# Fitting an antibody Fv to a mixed apolar and acidic surface

The site poses a problem of mixed chemistry: exposed methionines and other apolar side chains, mostly on helices, lie beside acidic and amide groups. A binder has to cover the greasy surface without stranding its polar neighbours away from water. The target is D-alanine--poly(phosphoribitol) ligase subunit 2 from Cyanophyceae. All structures and binding effects here are computed, not measured.

Target sequence: MTAEEIKPKIYSVVLSILPNTTEDQIADDSDIFALGLDSVNAMNLIFQLQDEFGVQFDMGEINLDNFRTVANIEELLKSKQSA

Starting Fv: VH: EVQLQESGPSLVKPSQTLSLTCSVTGDSSGILYLSWIRKFPGNKLEYMGYILYSGGPGYHPSLKSRISITRDTSKNQYYLQLNSVTTEDTATYYCASSGLDVWGAGTTVTVSS VL: DIVLTQSPATLSVTPGDSVSLSCRASQSVDKYLHWYQQKSHESPRLLIKYADQLASGIPSRFSGSGSGTDFTLSINSVETEDFGMYFCQQDKSNFFTFGGGTKLEIK

Here is the predicted structure of the unmutated complex.
Amino acid sequence: MTAEEIKPKIYSVVLSILPNTTEDQIADDSDIFALGLDSVNAMNLIFQLQDEFGVQFDMGEINLDNFRTVANIEELLKSKQSA
Amino acid sequence: EVQLQESGPSLVKPSQTLSLTCSVTGDSSGILYLSWIRKFPGNKLEYMGYILYSGGPGYHPSLKSRISITRDTSKNQYYLQLNSVTTEDTATYYCASSGLDVWGAGTTVTVSS
Amino acid sequence: DIVLTQSPATLSVTPGDSVSLSCRASQSVDKYLHWYQQKSHESPRLLIKYADQLASGIPSRFSGSGSGTDFTLSINSVETEDFGMYFCQQDKSNFFTFGGGTKLEIK
């Protein structure tokens, strides 16, 4: 998967998890937890990202630092694909 | 902010099961998994395992025949069981939040006859 | 398991000195290396995350560097409250491991 294909897929997954958030309310640096992500739907987001991108996140990667924003998620996914 | 507190017996006899509880108070909305760690006499730290918020646990291979990590989301509590303890299990036991950012105060358990 | 080797085991210094603590991993952990402080009768306290990111509330005299297998925690101008144990920890693998620790003590 190319770098140009990663971000649109992230947005698609995030918007599917946050049903009360529209595309114009979220940017690369928006705090997804402030938009309504909690522990339950954060785990759903993580599982859907693993499925969508064909990756397995290590436990050290499963934390708020890596999943707080679309930019954080993109950076993590790029590092998983180039490793 | 979130606070963690371990509780359980301070003395356990060899061959018994050690049972500990981690009670979570405050804002727990960011907990993605909960870990158990122990510190032996001599300051050696050992990661024992975790439980995901979704309920799936993971255990260190050296312990997986004897360890069980569970949770009760309605009580906001997490549990550690360690079966068939020996004196080598004497340690201070900690629970810690995702990324090992917030730790409980720790509870010291002595295994002795 | 990924083995983390810390050196020195003990470091005796005078307040005001600047020091560096080493952590070496048996295989690459990329930047998934974190530093903790533990004082007597206290829980570990996160100092540095991801090799070089200062944790919230930690004084700027603490800093970290490195990637892969060789990592350093630096304390610029040690203060009396800095004495205690320092541990490195990796979470590159699902079974986190800790270094054996460095004791920072007053000379």
């Amino acid at each position: 998967m190319t770098a140009e294909e990663i971000k649109p897929k992230i947005y698609s997954v995030v918007l599917s998890i946050l049903p009360n958030t529209t595309e114009d309310q979220i940017a690369d640096d928006s705090d997804i937890f402030a938009l309504g992500l909690d522990s339950v739907n954060a785990m759903n987001l993580i599982f859907q990202l693993q499925d969508e991108f064909g990756v397995q996140f290590d436990m050290g990667e499963i934390n708020l630092d890596n999943f707080r924003t679309v930019a954080n998620i993109e950076e993590l996914l790029k590092s998983k694909q180039s490793a | 902010e979130v606070q963690l507190q371990e509780s359980g017996p301070s003395l356990v006899k060899p061959s018994q099961t050690l049972s500990l509880t981690c009670s979570v108070t405050g804002d727990s909305s960011g907990i993605l998994y909960l870990s158990w760690i122990r510190k032996f006499p001599g300051n050696k730290l050992e990661y024992m395992g975790y439980i995901l918020y979704s309920g799936g646990p993971g255990y260190h291979p050296s312990l997986k025949s004897r360890i069980s990590i569970t949770r009760d989301t309605s009580k906001n509590q997490y549990y550690l069981q360690l079966n068939s303890v020996t004196t080598e299990d004497t340690a201070t036991y900690y629970c810690a939040s995702s990324g090992l950012d917030v730790w409980g105060a720790g509870t010291t358990v002595t295994v002795s006859s | 398991d990924i083995v983390l080797t810390q050196s020195p085991a003990t470091l005796s210094v005078t307040p005001g000195d600047s020091v560096s603590l080493s952590c070496r991993a048996s295989q690459s952990v990329d930047k998934y290396l974190h530093w903790y402080q533990q004082k007597s009768h206290e829980s570990p306290r996160l100092l540095i995350k991801y090799a070089d990111q200062l944790a919230s509330g930690i004084p700027s005299r603490f800093s970290g560097s490195g990637s892969g297998t060789d990592f350093t925690l630096s304390i610029n101008s040690v203060e009396t409250e800095d004495f205690g144990m320092y541990f490195c920890q990796q979470d590159k693998s699902n079974f986190f491991t800790f270094g054996g620790g460095t004791k920072l003590e007053i000379k």

Numbering runs sequentially along each chain. Binder residues are marked heavy or light, and unmarked residues are the target's. Each step makes swaps in the template, the best design so far.

## Step 1: heavy L32->N / heavy Y53->A

Against the template, heavy L32->N / heavy Y53->A is predicted to lose on binding. Heavy L32 in CDR-H1 rests against I62 and N63, and heavy Y53 in CDR-H2 covers S39 and V40. The variant cannot be placed reliably. Lost apolar surface is a plausible cause, but neither swap is isolated.

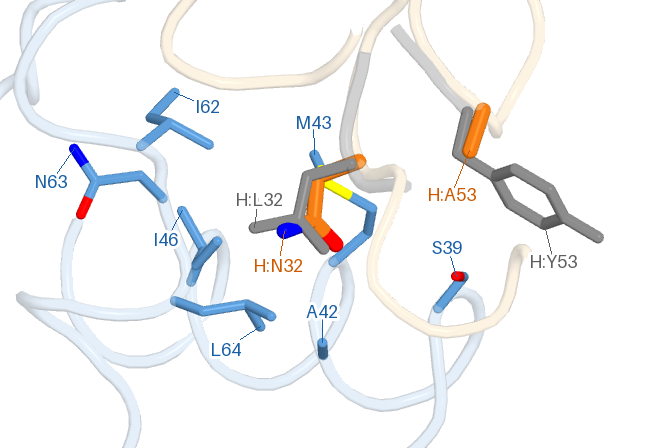
Heavy L32->N / heavy Y53->A is overlaid on the template's pose near S39, I62 and N63, with old side chains gray, new ones orange and target residues blue. Each close-up shows one of several predicted models, with close polar atoms joined by dashes; the discussion ignores those that don't recur across predictions.

## Step 2: heavy Y53->A / heavy G99->Q

Predicted binding under heavy Y53->A / heavy G99->Q is greatly improved. Alanine still touches S39, while glutamine in CDR-H3 reaches N63, where glycine has no steady partner. Heavy S29 and heavy I31 lose backbone hydrogen bonds to S39. Added reach, reduced bulk or both may outweigh that loss. Both swaps enter the template.

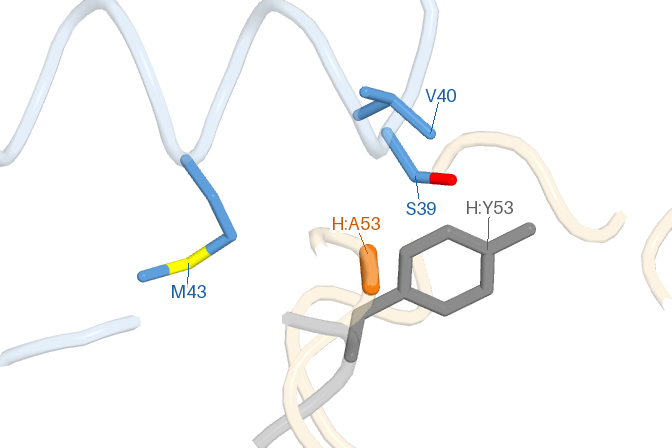
Heavy Y53->A is shown with S39, V40 and M43.

## Step 3: heavy A53->S / heavy Q99->N

With heavy A53->S / heavy Q99->N, predicted binding stays about level. Serine adds a hydrogen bond to the S39 backbone, but the shorter asparagine only grazes N63 and nearby residues. The two effects may cancel, and the template stands.

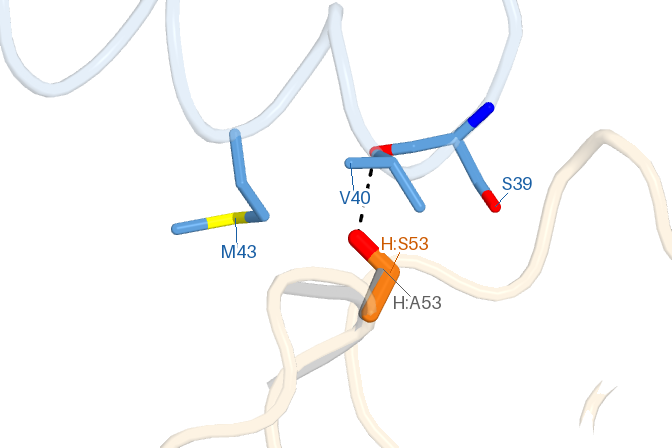
Heavy A53->S is shown with S39, V40 and M43.

## Step 4: heavy G30->R / heavy S54->F

The computed effect of heavy G30->R / heavy S54->F is unfavorable for binding. Both turn glancing contacts into packing, arginine against L64 and phenylalanine against M43 and F47. However, the CDR-H1 arginine also lies near R68, so charge repulsion may cancel any benefit. Neither swap is kept.

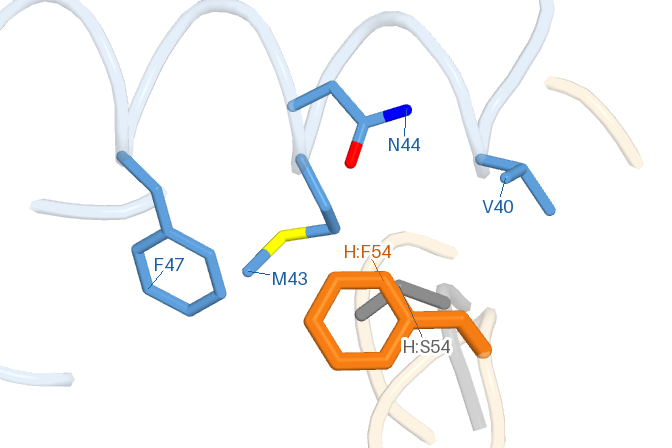
Heavy S54->F is shown with V40, M43, N44 and F47.

## Step 5: heavy Y50->V

Heavy Y50->V gives a large loss of predicted affinity. The CDR-H2 tyrosine lies against M59, and with valine no dependable complex emerges. Aromatic rings pair well with methionine, and valine is probably too short to replace that contact.

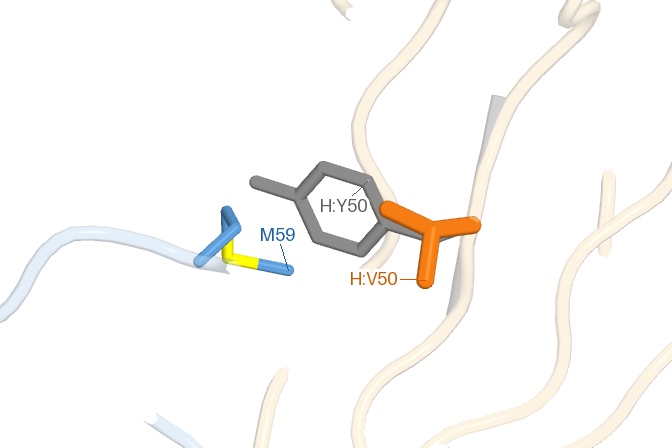
Heavy Y50->V is overlaid on the template's pose beside M59.

## Step 6: heavy S28->T / heavy L52->R

Against the template, heavy S28->T / heavy L52->R is predicted to weaken binding. Either residue at heavy 28 only brushes S39. Heavy L52 in CDR-H2 spans M43 and F47, whereas arginine keeps only M43. A charged group probably suits this apolar helix face poorly.

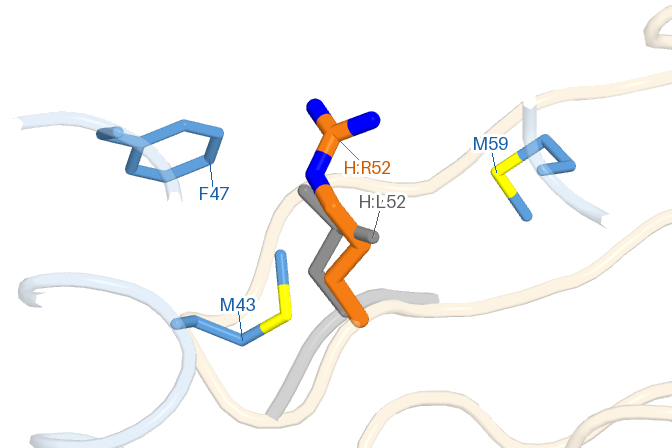
Heavy L52->R is shown with M43, F47 and M59.

## Step 7: heavy A53->W / heavy S54->L

Modelled binding under heavy A53->W / heavy S54->L is severely impaired. In the template, alanine sits against S39 and serine skims M43 and F47. The variant has no trustworthy placement, perhaps because two larger neighbours crowd CDR-H2 against the helix.

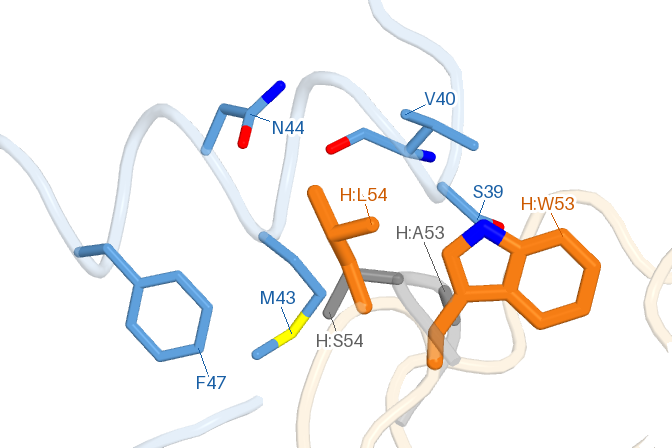
Heavy A53->W / heavy S54->L is shown with S39, V40, M43 and F47.

## Step 8: heavy A53->M / light D91->G

With heavy A53->M / light D91->G, expected binding goes down. Methionine keeps the S39 contact, and glycine in CDR-L3 replaces packing against G60 with a hydrogen bond between backbones. Heavy S29 and heavy I31 regain their bonds to S39, and light Y50 gains one to D65. These contacts do not explain the decline.

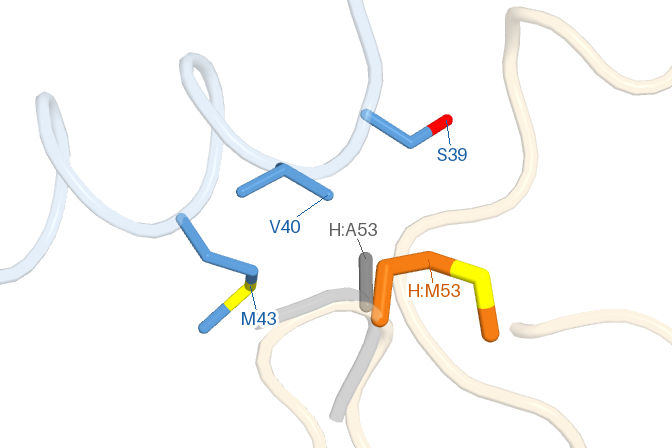
Heavy A53->M is shown with S39, V40 and M43.

## Step 9: heavy L32->R / heavy Y50->I

The predicted effect of heavy L32->R / heavy Y50->I is strongly unfavorable for binding. The template's leucine nestles among F33, I62 and N63, and its tyrosine meets M59. The variant finds no reliable pose. Charge in a largely apolar niche may hurt, although step 5 suggests that losing the ring could be enough.

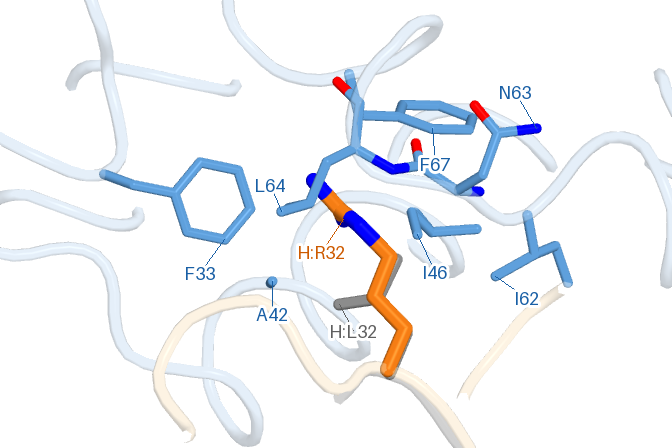
Heavy L32->R is overlaid on the template's pose near F33, I62, N63 and L64.

## Step 10: heavy L32->I / heavy Q99->E

Heavy L32->I / heavy Q99->E brings a large drop in predicted affinity. Isoleucine trades F33 for M43 and L64, glutamate stays against N63, and heavy S54 settles onto M43. Meanwhile, heavy Y33 loses a hydrogen bond to the M59 backbone. Stripping water from the new carboxylate may be costly, or isoleucine's branching may shift CDR-H1.

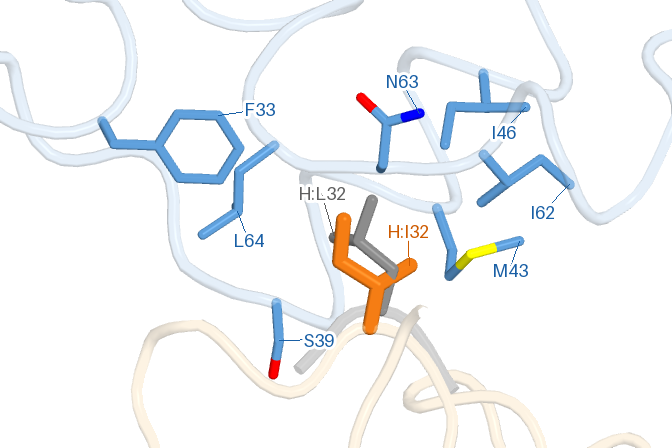
Heavy L32->I is shown with F33, M43, I62, N63 and L64.

## Step 11: heavy S54->T

Against the template, heavy S54->T is expected to win on binding. Serine hardly reaches M43 and F47, while threonine packs against V40 and F47. Its extra methyl group appears to fill a small apolar gap without sacrificing the hydroxyl. The swap joins the template.

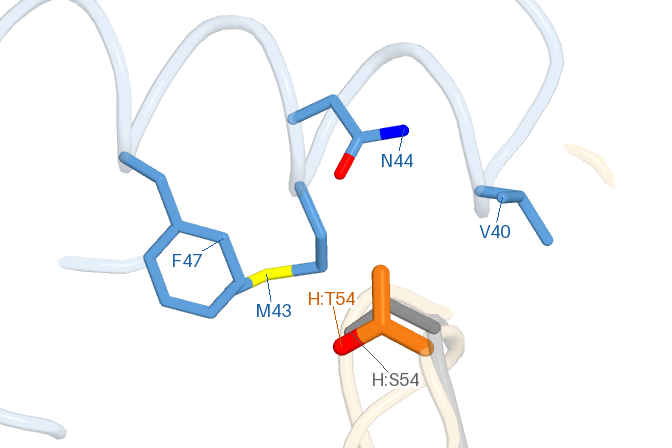
Heavy S54->T is shown with V40, M43, N44 and F47.

## Step 12: heavy Y33->D / heavy L52->Q

Computed binding under heavy Y33->D / heavy L52->Q is badly impaired. Heavy Y33 covers M59 and I62 and hydrogen-bonds to the M59 backbone, while heavy L52 touches M43, F47 and M59. The variant yields no credible complex, probably because polar side chains replace two apolar contacts at once.

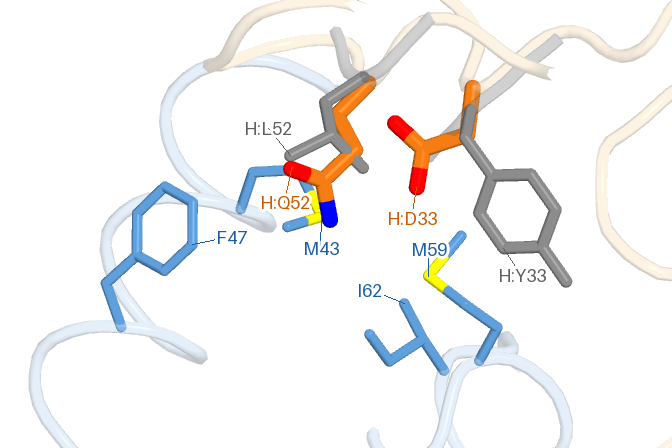
Heavy Y33->D / heavy L52->Q is overlaid on the template's pose near M43, F47, M59 and I62.

## Step 13: heavy Y50->W / heavy A53->R

With heavy Y50->W / heavy A53->R, predicted binding falls sharply. The original residues meet M59 and S39 respectively, and the variant's placement is uncertain. Either larger side chain could be at fault, so keeping an aromatic ring at heavy 50 is no guarantee of fit.

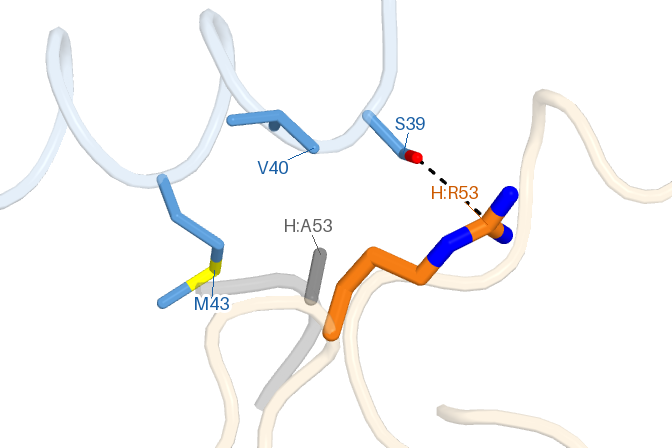
Heavy A53->R is shown with S39, V40 and M43.

## Step 14: heavy I31->E

The modelled effect of heavy I31->E is unfavorable for binding. Both residues scarcely touch S39. Elsewhere, heavy T54 gains M43, but heavy Y33 loses its bond to M59 and light K49 its salt bridge to D65. The harm seems indirect, perhaps through a change in the shape of CDR-H1.

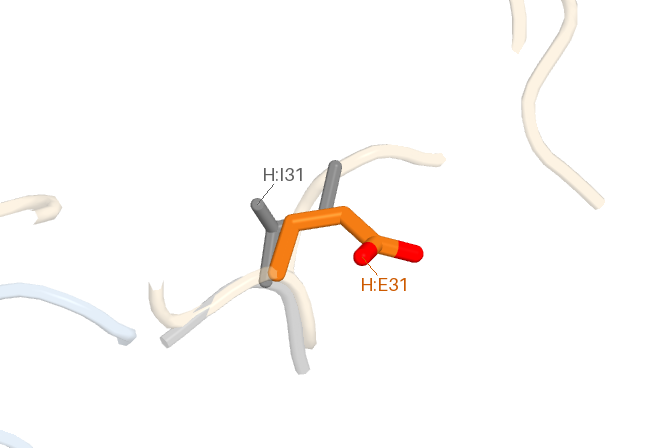
Heavy I31->E is shown with no target residue close enough to draw.

## Step 15: light Y32->L / light D91->S

Light Y32->L / light D91->S gives a gain in predicted affinity. Leucine in CDR-L1 gives up tyrosine's hydrogen bond to E61 but lies across D58, G60 and E61. Serine bonds to G60 backbone to backbone. Light K92 now meets D58 and heavy L32 reaches L64, although light D30 approaches the like-charged D58 and the light K49 salt bridge disappears.

Closer fit and one less acid beside an acidic stretch may both help. Step 8 also removes that acid and makes the G60 bond, yet fares worse, so neither feature ensures a gain. Both swaps are kept.

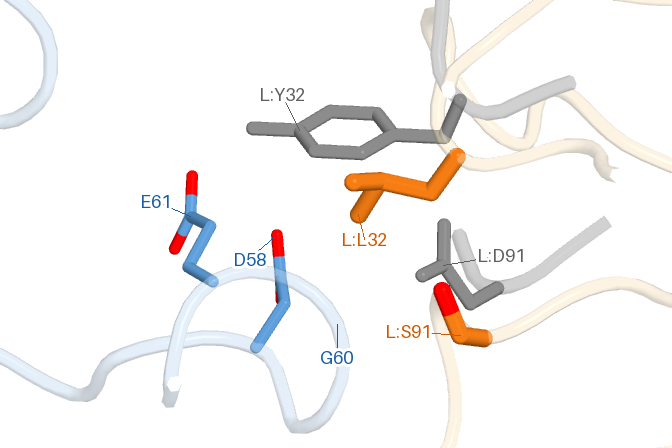
Light Y32->L / light D91->S is shown with D58, G60 and E61.

## The resulting design

The best design combines heavy Y53->A / heavy S54->T / heavy G99->Q / light Y32->L / light D91->S. It is predicted to bind far better than the starting Fv, and its interface is modelled with confidence.

Final Fv: VH: EVQLQESGPSLVKPSQTLSLTCSVTGDSSGILYLSWIRKFPGNKLEYMGYILATGGPGYHPSLKSRISITRDTSKNQYYLQLNSVTTEDTATYYCASSQLDVWGAGTTVTVSS VL: DIVLTQSPATLSVTPGDSVSLSCRASQSVDKLLHWYQQKSHESPRLLIKYADQLASGIPSRFSGSGSGTDFTLSINSVETEDFGMYFCQQSKSNFFTFGGGTKLEIK

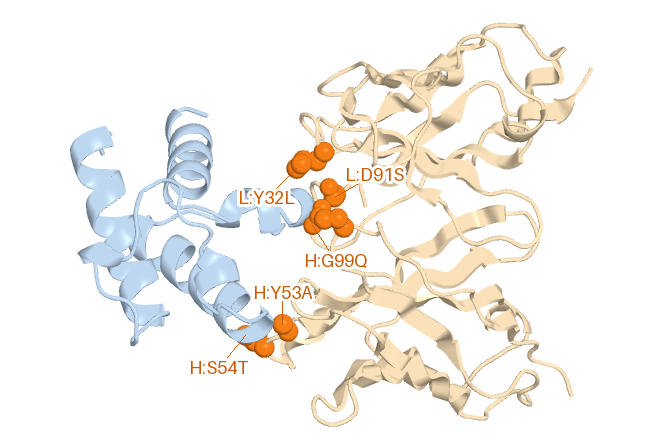
The final complex is shown with the target pale blue, the binder pale orange and side chains that differ from the start as orange spheres.

## What this target wants

The predictions favor an aromatic and aliphatic core: heavy Y33, heavy Y50 and light F96 around M59, heavy L52 over M43 and F47, and heavy L32 against I62 through L64. Of these, only heavy Y50 is tested alone. Near S39 and V40 they favor small side chains, alanine or perhaps serine at heavy 53 and threonine at heavy 54.

On the polar side, the favored design uses neutral heavy Q99 to reach N63 and hydrogen-bond to the I62 backbone. Light Y50 bonds to G60 and N63, light S91 bonds to G60, light L32 covers the acidic stretch, and light K92 forms a salt bridge with D58.

The models argue against small aliphatics at heavy 50, polar or charged replacements in the core, bulk at heavy 53 and 54, and new charges at heavy 30, 31 or 99. Most of these cautions rest on paired swaps. Extra contacts alone do not reliably improve predicted binding.